# Substitutions in a minibinder against a DUF4440 protein

The binder covers a surface of strands, loops and a short stretch of helix, where charged side chains lie among nonpolar ones. It belongs to a DUF4440 domain-containing protein from Acidobacteriaceae. All structures and binding effects described here are computed, not measured.

Target sequence: MNTAETLRELEEQLLDSSIRKNAEAISSLLAEDFQEFGSSGRVFSKPEIIATLQTESPARLSLGHFHAQLLANNIALITYRSRREEPGMPAIETLRNSIWVVRDGHWRLLFHQGTRALESPANDTQLRNEP

Starting binder, 66 residues: MSREDFEKIIDFFQERMTVDQILEFVDNINDEEKKAVREELKKEGLDLSDEELKAALRHVKYYFER

Predicted complex (target, then binder):
Amino acid sequence: MNTAETLRELEEQLLDSSIRKNAEAISSLLAEDFQEFGSSGRVFSKPEIIATLQTESPARLSLGHFHAQLLANNIALITYRSRREEPGMPAIETLRNSIWVVRDGHWRLLFHQGTRALESPANDTQLRNEP
Amino acid sequence: MSREDFEKIIDFFQERMTVDQILEFVDNINDEEKKAVREELKKEGLDLSDEELKAALRHVKYYFER
């Protein structure tokens, strides 16, 4: 499995609801010096993210437009668009970037940032304006 | 609910509260407060059922918590 495929699988684990509620699983994916800038403008440390996920209501999270770039043998920049769904509500879409680093032979998430996406053009298939 | 209607709900909370206050309010909301929010949203053209309001409040929490 190549590095991009590995990192995509790790990002998908971070979006999996059962994994998000598992403090040990999340802790193993995050660097000890992890930091997140949230799309709400808040800043989160590793303990704060783990705590926040414990109280999070279940929702379906998915990703698209995944791109991985190795900056060095042990550093990767990831970008994607995440989608959070709640029945009966409009999806919340967020542009995201992640910096992954190798620590002790394992990829760990060092930094994550979300930026609230503007309205998405029809799943990248928008044809033109309505009359 | 439409994206436009949800944005009105987001604006409703942001005009009245900081992000931290919104999160605490939604986490601790009681039945009297739900009724008050529902009545205020109705004045703005959003007539939500009890179940619709519950779903919207969960979605508001998602919007602001991260």

The binder's N-terminus and helix 4 meet the target loop around Met89 and Pro90, while its C-terminus reaches target Ser39 and Ser40. Each mutant is a binder made from, and compared with, the best design so far.

## R58H, F64Y and E65Q

What do R58H, F64Y and E65Q do in helix 4? The mutant underperforms in silico and has no reliable placement. Histidine probably gives up binder Arg58's salt bridge to target Glu86, although the substitutions' effects cannot be separated.

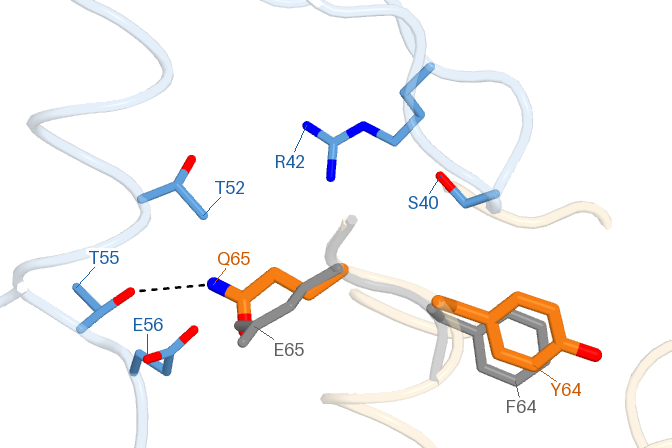
E65Q and F64Y, with old side chains gray and new ones orange, near target Ser40, Arg42 and Glu56 in blue. Here and below, any dashes link polar atoms that lie close in one sampled model; only those that persist from model to model count as bonds in the text.

## L23K and F64Y

How does L23K in helix 2 fare with F64Y? The pair underperforms in silico, leaving the binding mode uncertain. Binder Leu23 only grazes target Arg42, and binder Phe64 bonds to target Ser40 through its backbone, so the contacts offer little explanation.

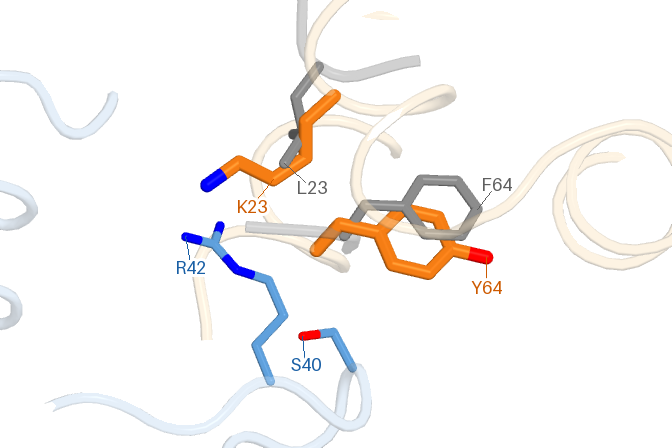
F64Y and L23K with target Ser40 and Arg42.

## R3P, R58Y and Y63W

What follows from R3P, R58Y and Y63W? This mutant underperforms by far in silico, with no dependable pose. Binder Arg3 lies against target Pro90, binder Arg58 pairs with target Glu86, and binder Tyr63 rests on target Ile92 and Arg116. Disturbing any of these could be costly.

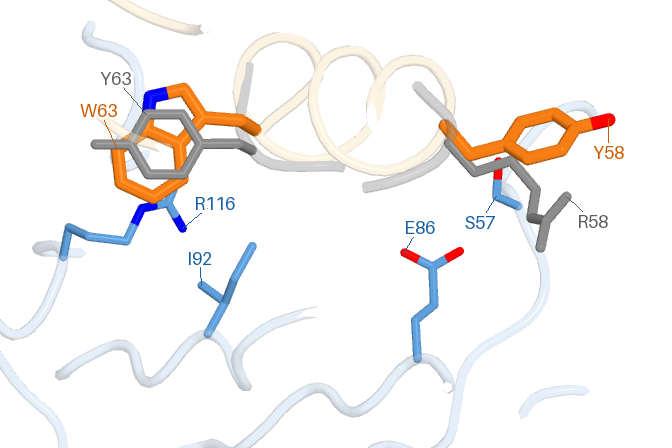
Y63W and R58Y with target Glu86, Ile92 and Arg116.

## R3M, V26I and H59Q

Do R3M, V26I and H59Q change the prediction? The mutant performs about equally in silico and is not kept. Binder Gln59 adds a hydrogen bond to target Arg84, while binder Met3 still covers target Pro90 but loses arginine's bond to the target Ala91 backbone. Gains and losses may cancel. Binder position 26 makes no lasting contact either way.

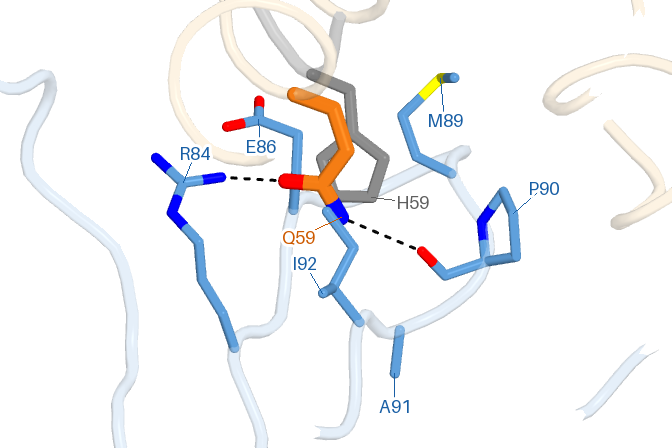
H59Q among target Arg84, Glu86, Met89 and Ile92.

## M1V and A56W

What about M1V with A56W? Together they underperform in silico, and the binder cannot be placed with confidence. Binder Met1 and Ala56 both touch target Met89, where a shorter, branched valine or a bulky tryptophan may fit poorly.

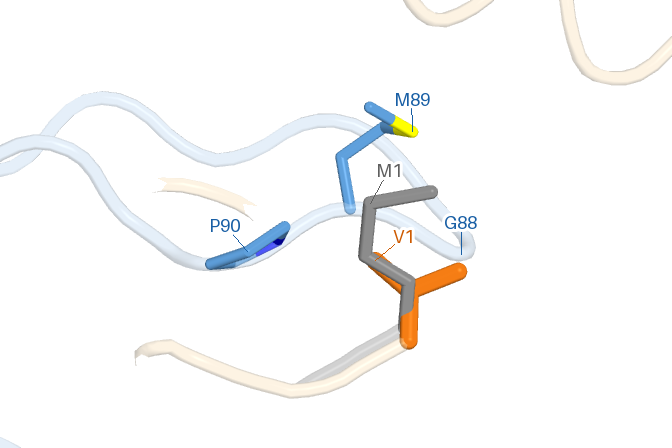
M1V beside target Gly88, Met89 and Pro90.

## V19L and R66L

How do two leucines, V19L and R66L, compare? They come out roughly level in silico and are not retained. Binder Leu66 contacts target Phe44 and Ile49. It loses arginine's salt bridge to target Glu36 but also removes a positive charge near target Arg20 and Arg96, perhaps an even trade. Binder residue 19 shifts from target Arg42 to Ser40.

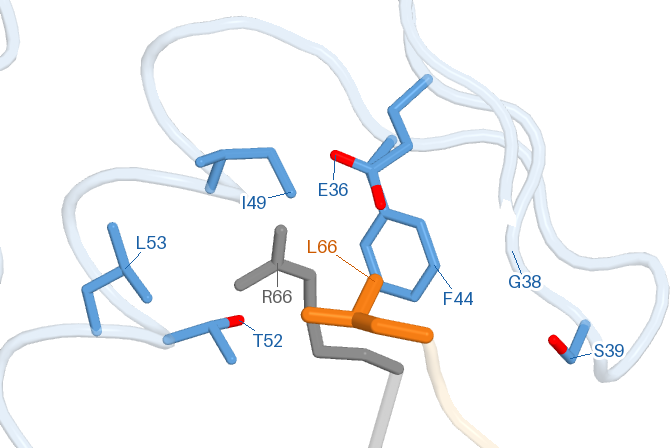
R66L with target Glu36, Ser39, Phe44 and Ile49.

## Y62R, Y63E and E65D

What happens when helix 4 takes Y62R, Y63E and E65D? It underperforms heavily in silico, without a trustworthy pose. Binder Tyr62 lies on target Ser57, Ala59 and Arg84, and binder Tyr63 on target Ile92 and Arg116. Flexible charged side chains probably cannot replace these broad rings.

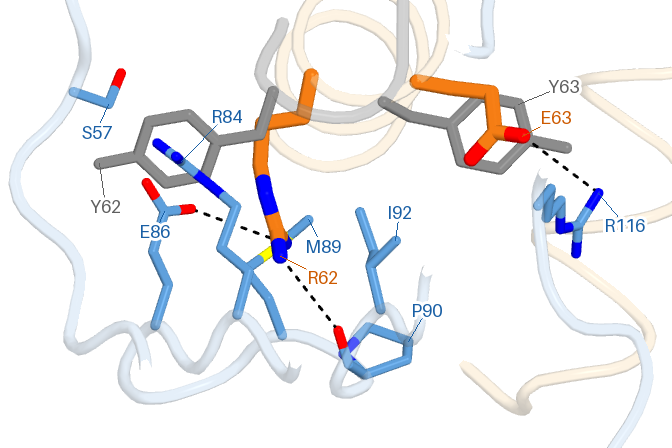
Y62R and Y63E with target Ser57, Arg84, Ile92 and Arg116.

## M1R, D20I and K61G

Where do M1R, D20I and K61G lead? The mutant greatly underperforms in silico, and its placement is unresolved. Binder Asp20 and Lys61 hardly reach the target, but glycine may loosen helix 4, and arginine may spoil binder Met1's fit against target Met89.

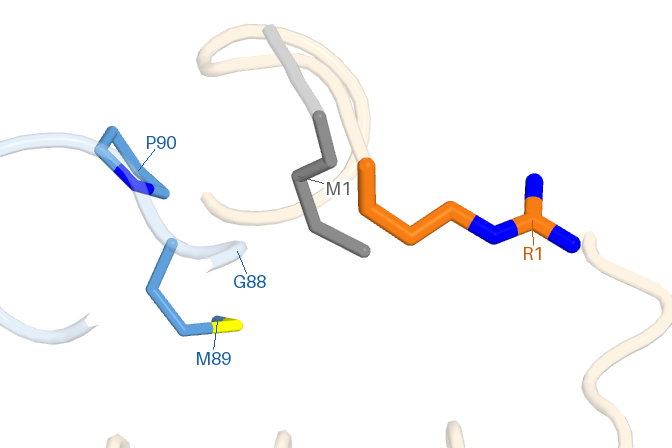
M1R beside target Gly88, Met89 and Pro90.

## A55Y

What does A55Y do in helix 4? It underperforms in silico. Binder Ala55 just brushes target Glu86 and Met89. The larger ring may not be accommodated among its present neighbours, but without a reliable pose the cause is unclear.

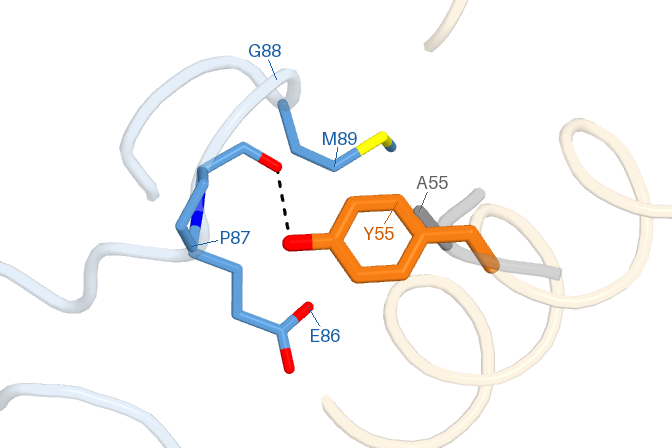
A55Y with target Glu86, Pro87 and Met89.

## A55Y and H59Q

And A55Y together with H59Q? The pair outperforms the starting design in silico, and both are carried forward. Binder Tyr55 spreads over target Glu86, Pro87 and Met89. Binder Gln59 keeps histidine's contacts and adds a hydrogen bond to target Arg84, while binder Tyr62 trades target Ser57, Pro58 and Ala59 for Ile92 and Arg96. Since A55Y alone underperforms, the flexible glutamine appears to let the ring settle.

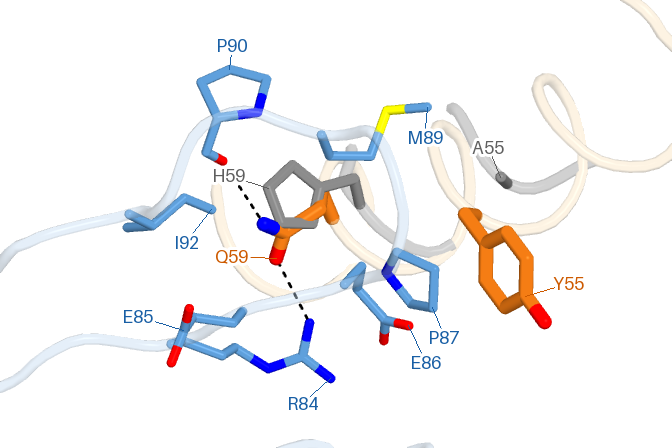
H59Q and A55Y with target Arg84, Glu86, Pro87 and Met89.

## F6Y, L23D and Y62L

How do F6Y, L23D and Y62L fare? They underperform the best design so far by a wide margin in silico, with no clear binding mode. Leucine cannot make binder Tyr62's hydrogen bond to target Arg96, and a hydroxyl on binder Phe6 may disturb its contact with target Pro90.

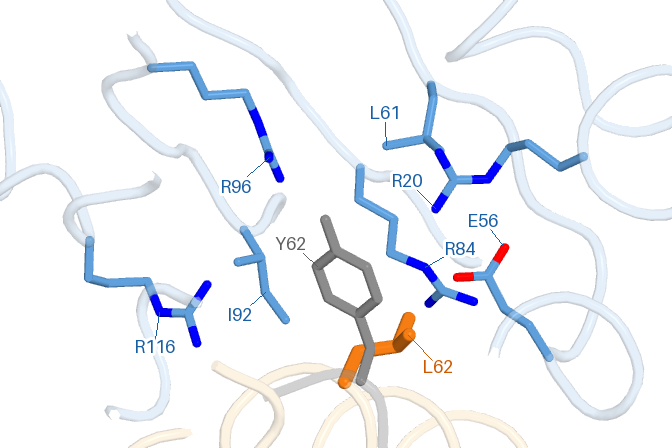
Y62L, laid onto the earlier design's pose, with target Arg84, Ile92 and Arg96.

## R66D

What does reversing the last side chain's charge with R66D do? This mutant outperforms in silico and becomes the best design so far. Binder Arg66 pairs with target Glu36 and Glu56 but sits near target Arg20 and Arg96. Binder Asp66 instead forms a salt bridge to target Arg96 and a side-chain hydrogen bond to target Ser39. These apparently outweigh the lost pairings and the like charge of target Glu36.

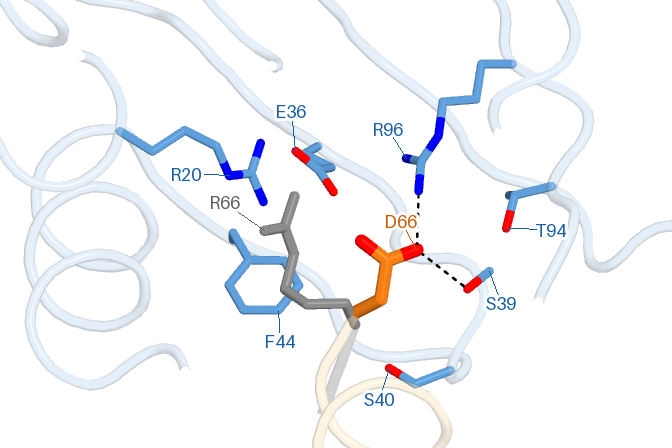
R66D with target Arg20, Glu36, Ser39 and Arg96.

## V19N, L48I and E65Q

What is the effect of V19N, L48I and E65Q? In silico the mutant outperforms, and all three are kept. Binder Gln65 retains glutamate's contacts with target Arg42 and Thr52, binder Asn19 skims target Ser40, and binder Ile48 has no steady target partner. These contacts do not explain the gain.

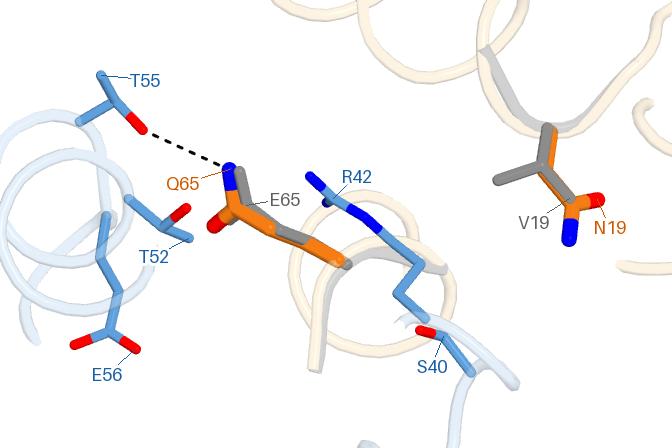
E65Q and V19N with target Ser40, Arg42, Thr52 and Glu56.

## M1Y, S2F and Y55E

How does the design respond to M1Y, S2F and Y55E? It underperforms sharply in silico and lacks a credible pose. Glutamate removes binder Tyr55's ring and may repel target Glu86. The new N-terminal rings could also crowd target Met89 and Pro90.

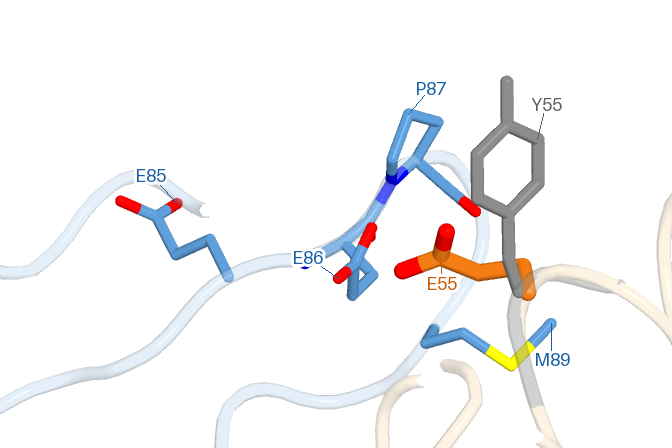
Y55E, laid onto the earlier design's pose, with target Glu86, Pro87 and Met89.

## A56I and Y63Q

What comes of A56I and Y63Q? The mutant underperforms by far in silico, its position uncertain. Glutamine likely loses binder Tyr63's packing against target Ile92 and Arg116, and isoleucine may be too large where binder Ala56 meets target Met89.

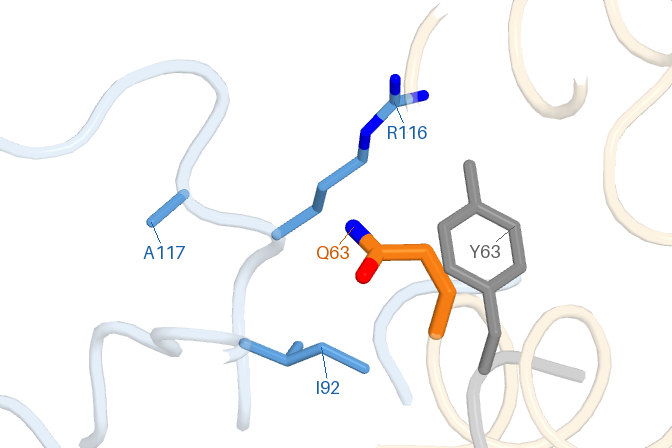
Y63Q with target Ile92, Arg116 and Ala117.

## K61R, Y63E and Q65R

How do K61R, Y63E and Q65R compare? They greatly underperform in silico, with no reliable new contacts. Binder Lys61's hydrogen bond to the target Thr55 backbone and binder Gln65's contact with target Thr52 may suffer. Glutamate could in principle pair with target Arg116, but it sacrifices binder Tyr63's ring.

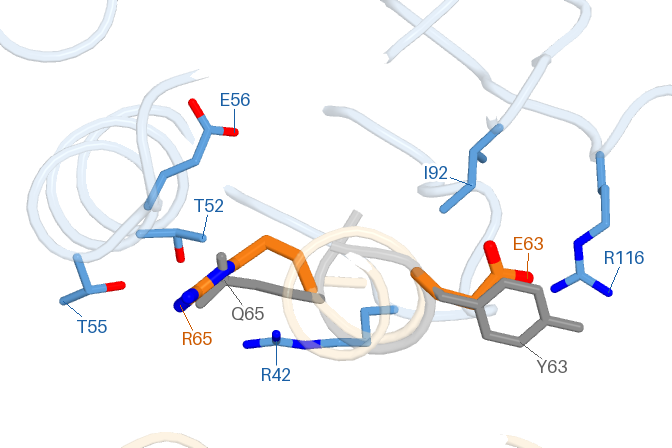
Q65R and Y63E, laid onto the earlier design's pose, with target Thr52, Ile92 and Arg116.

## R3E, Y55N and R58K

What do R3E, Y55N and R58K bring? The mutant underperforms heavily in silico and cannot be reliably placed. Binder Arg3, Tyr55 and Arg58 all hold the target loop from Glu86 to Ala91. Their smaller replacements probably cover less of it, even though lysine keeps the charge.

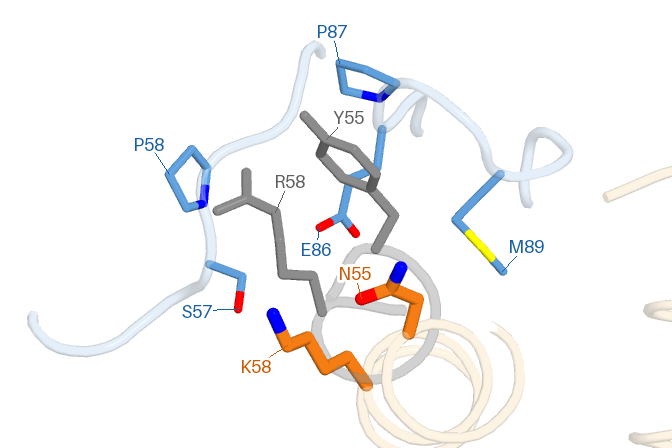
R58K and Y55N with target Ser57, Glu86, Pro87 and Met89.

## V19N, L48I, A55Y, H59Q, E65Q and R66D together

The best design overall carries these six substitutions. It far outperforms the start in silico, and its interface is predicted with confidence.

Final binder: MSREDFEKIIDFFQERMTNDQILEFVDNINDEEKKAVREELKKEGLDISDEELKYALRQVKYYFQD

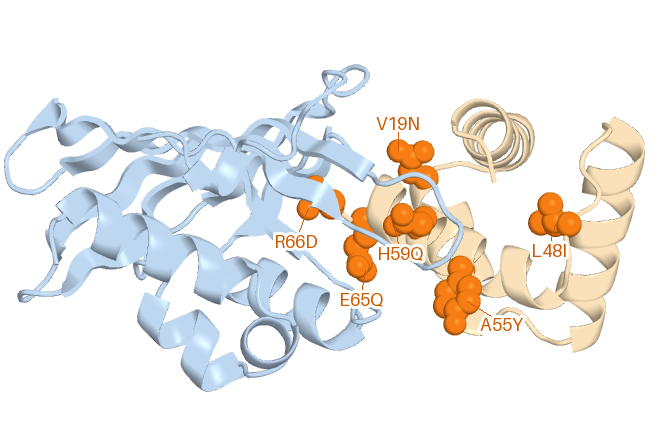
The whole final complex, with the target pale blue, the binder pale orange and side chains that differ from the start as orange spheres.

What does this target want from a binder? The predictions favor broad packing from helix 4. Binder Tyr55 covers target Pro87 and Met89, and is favored when binder Gln59 accompanies it and bonds to target Arg84. Binder Tyr62 and Tyr63 lie on target Ile92 and hydrogen-bond to target Arg96 and Arg116 respectively, while binder Arg58 pairs with target Glu86. Binder Met1, Arg3, Phe6 and a small Ala56 complete the hold on the target loop. At binder position 66, the predictions favor aspartate facing target Arg96, the only gain isolated to a single substitution from the best design so far.

They disfavor binder Tyr55 alongside His59. They also disfavor replacing the binder's interface tyrosines, Met1 or Arg58, enlarging Ala56, or putting tyrosine at position 64, although those warnings rest on mutants with several substitutions at once.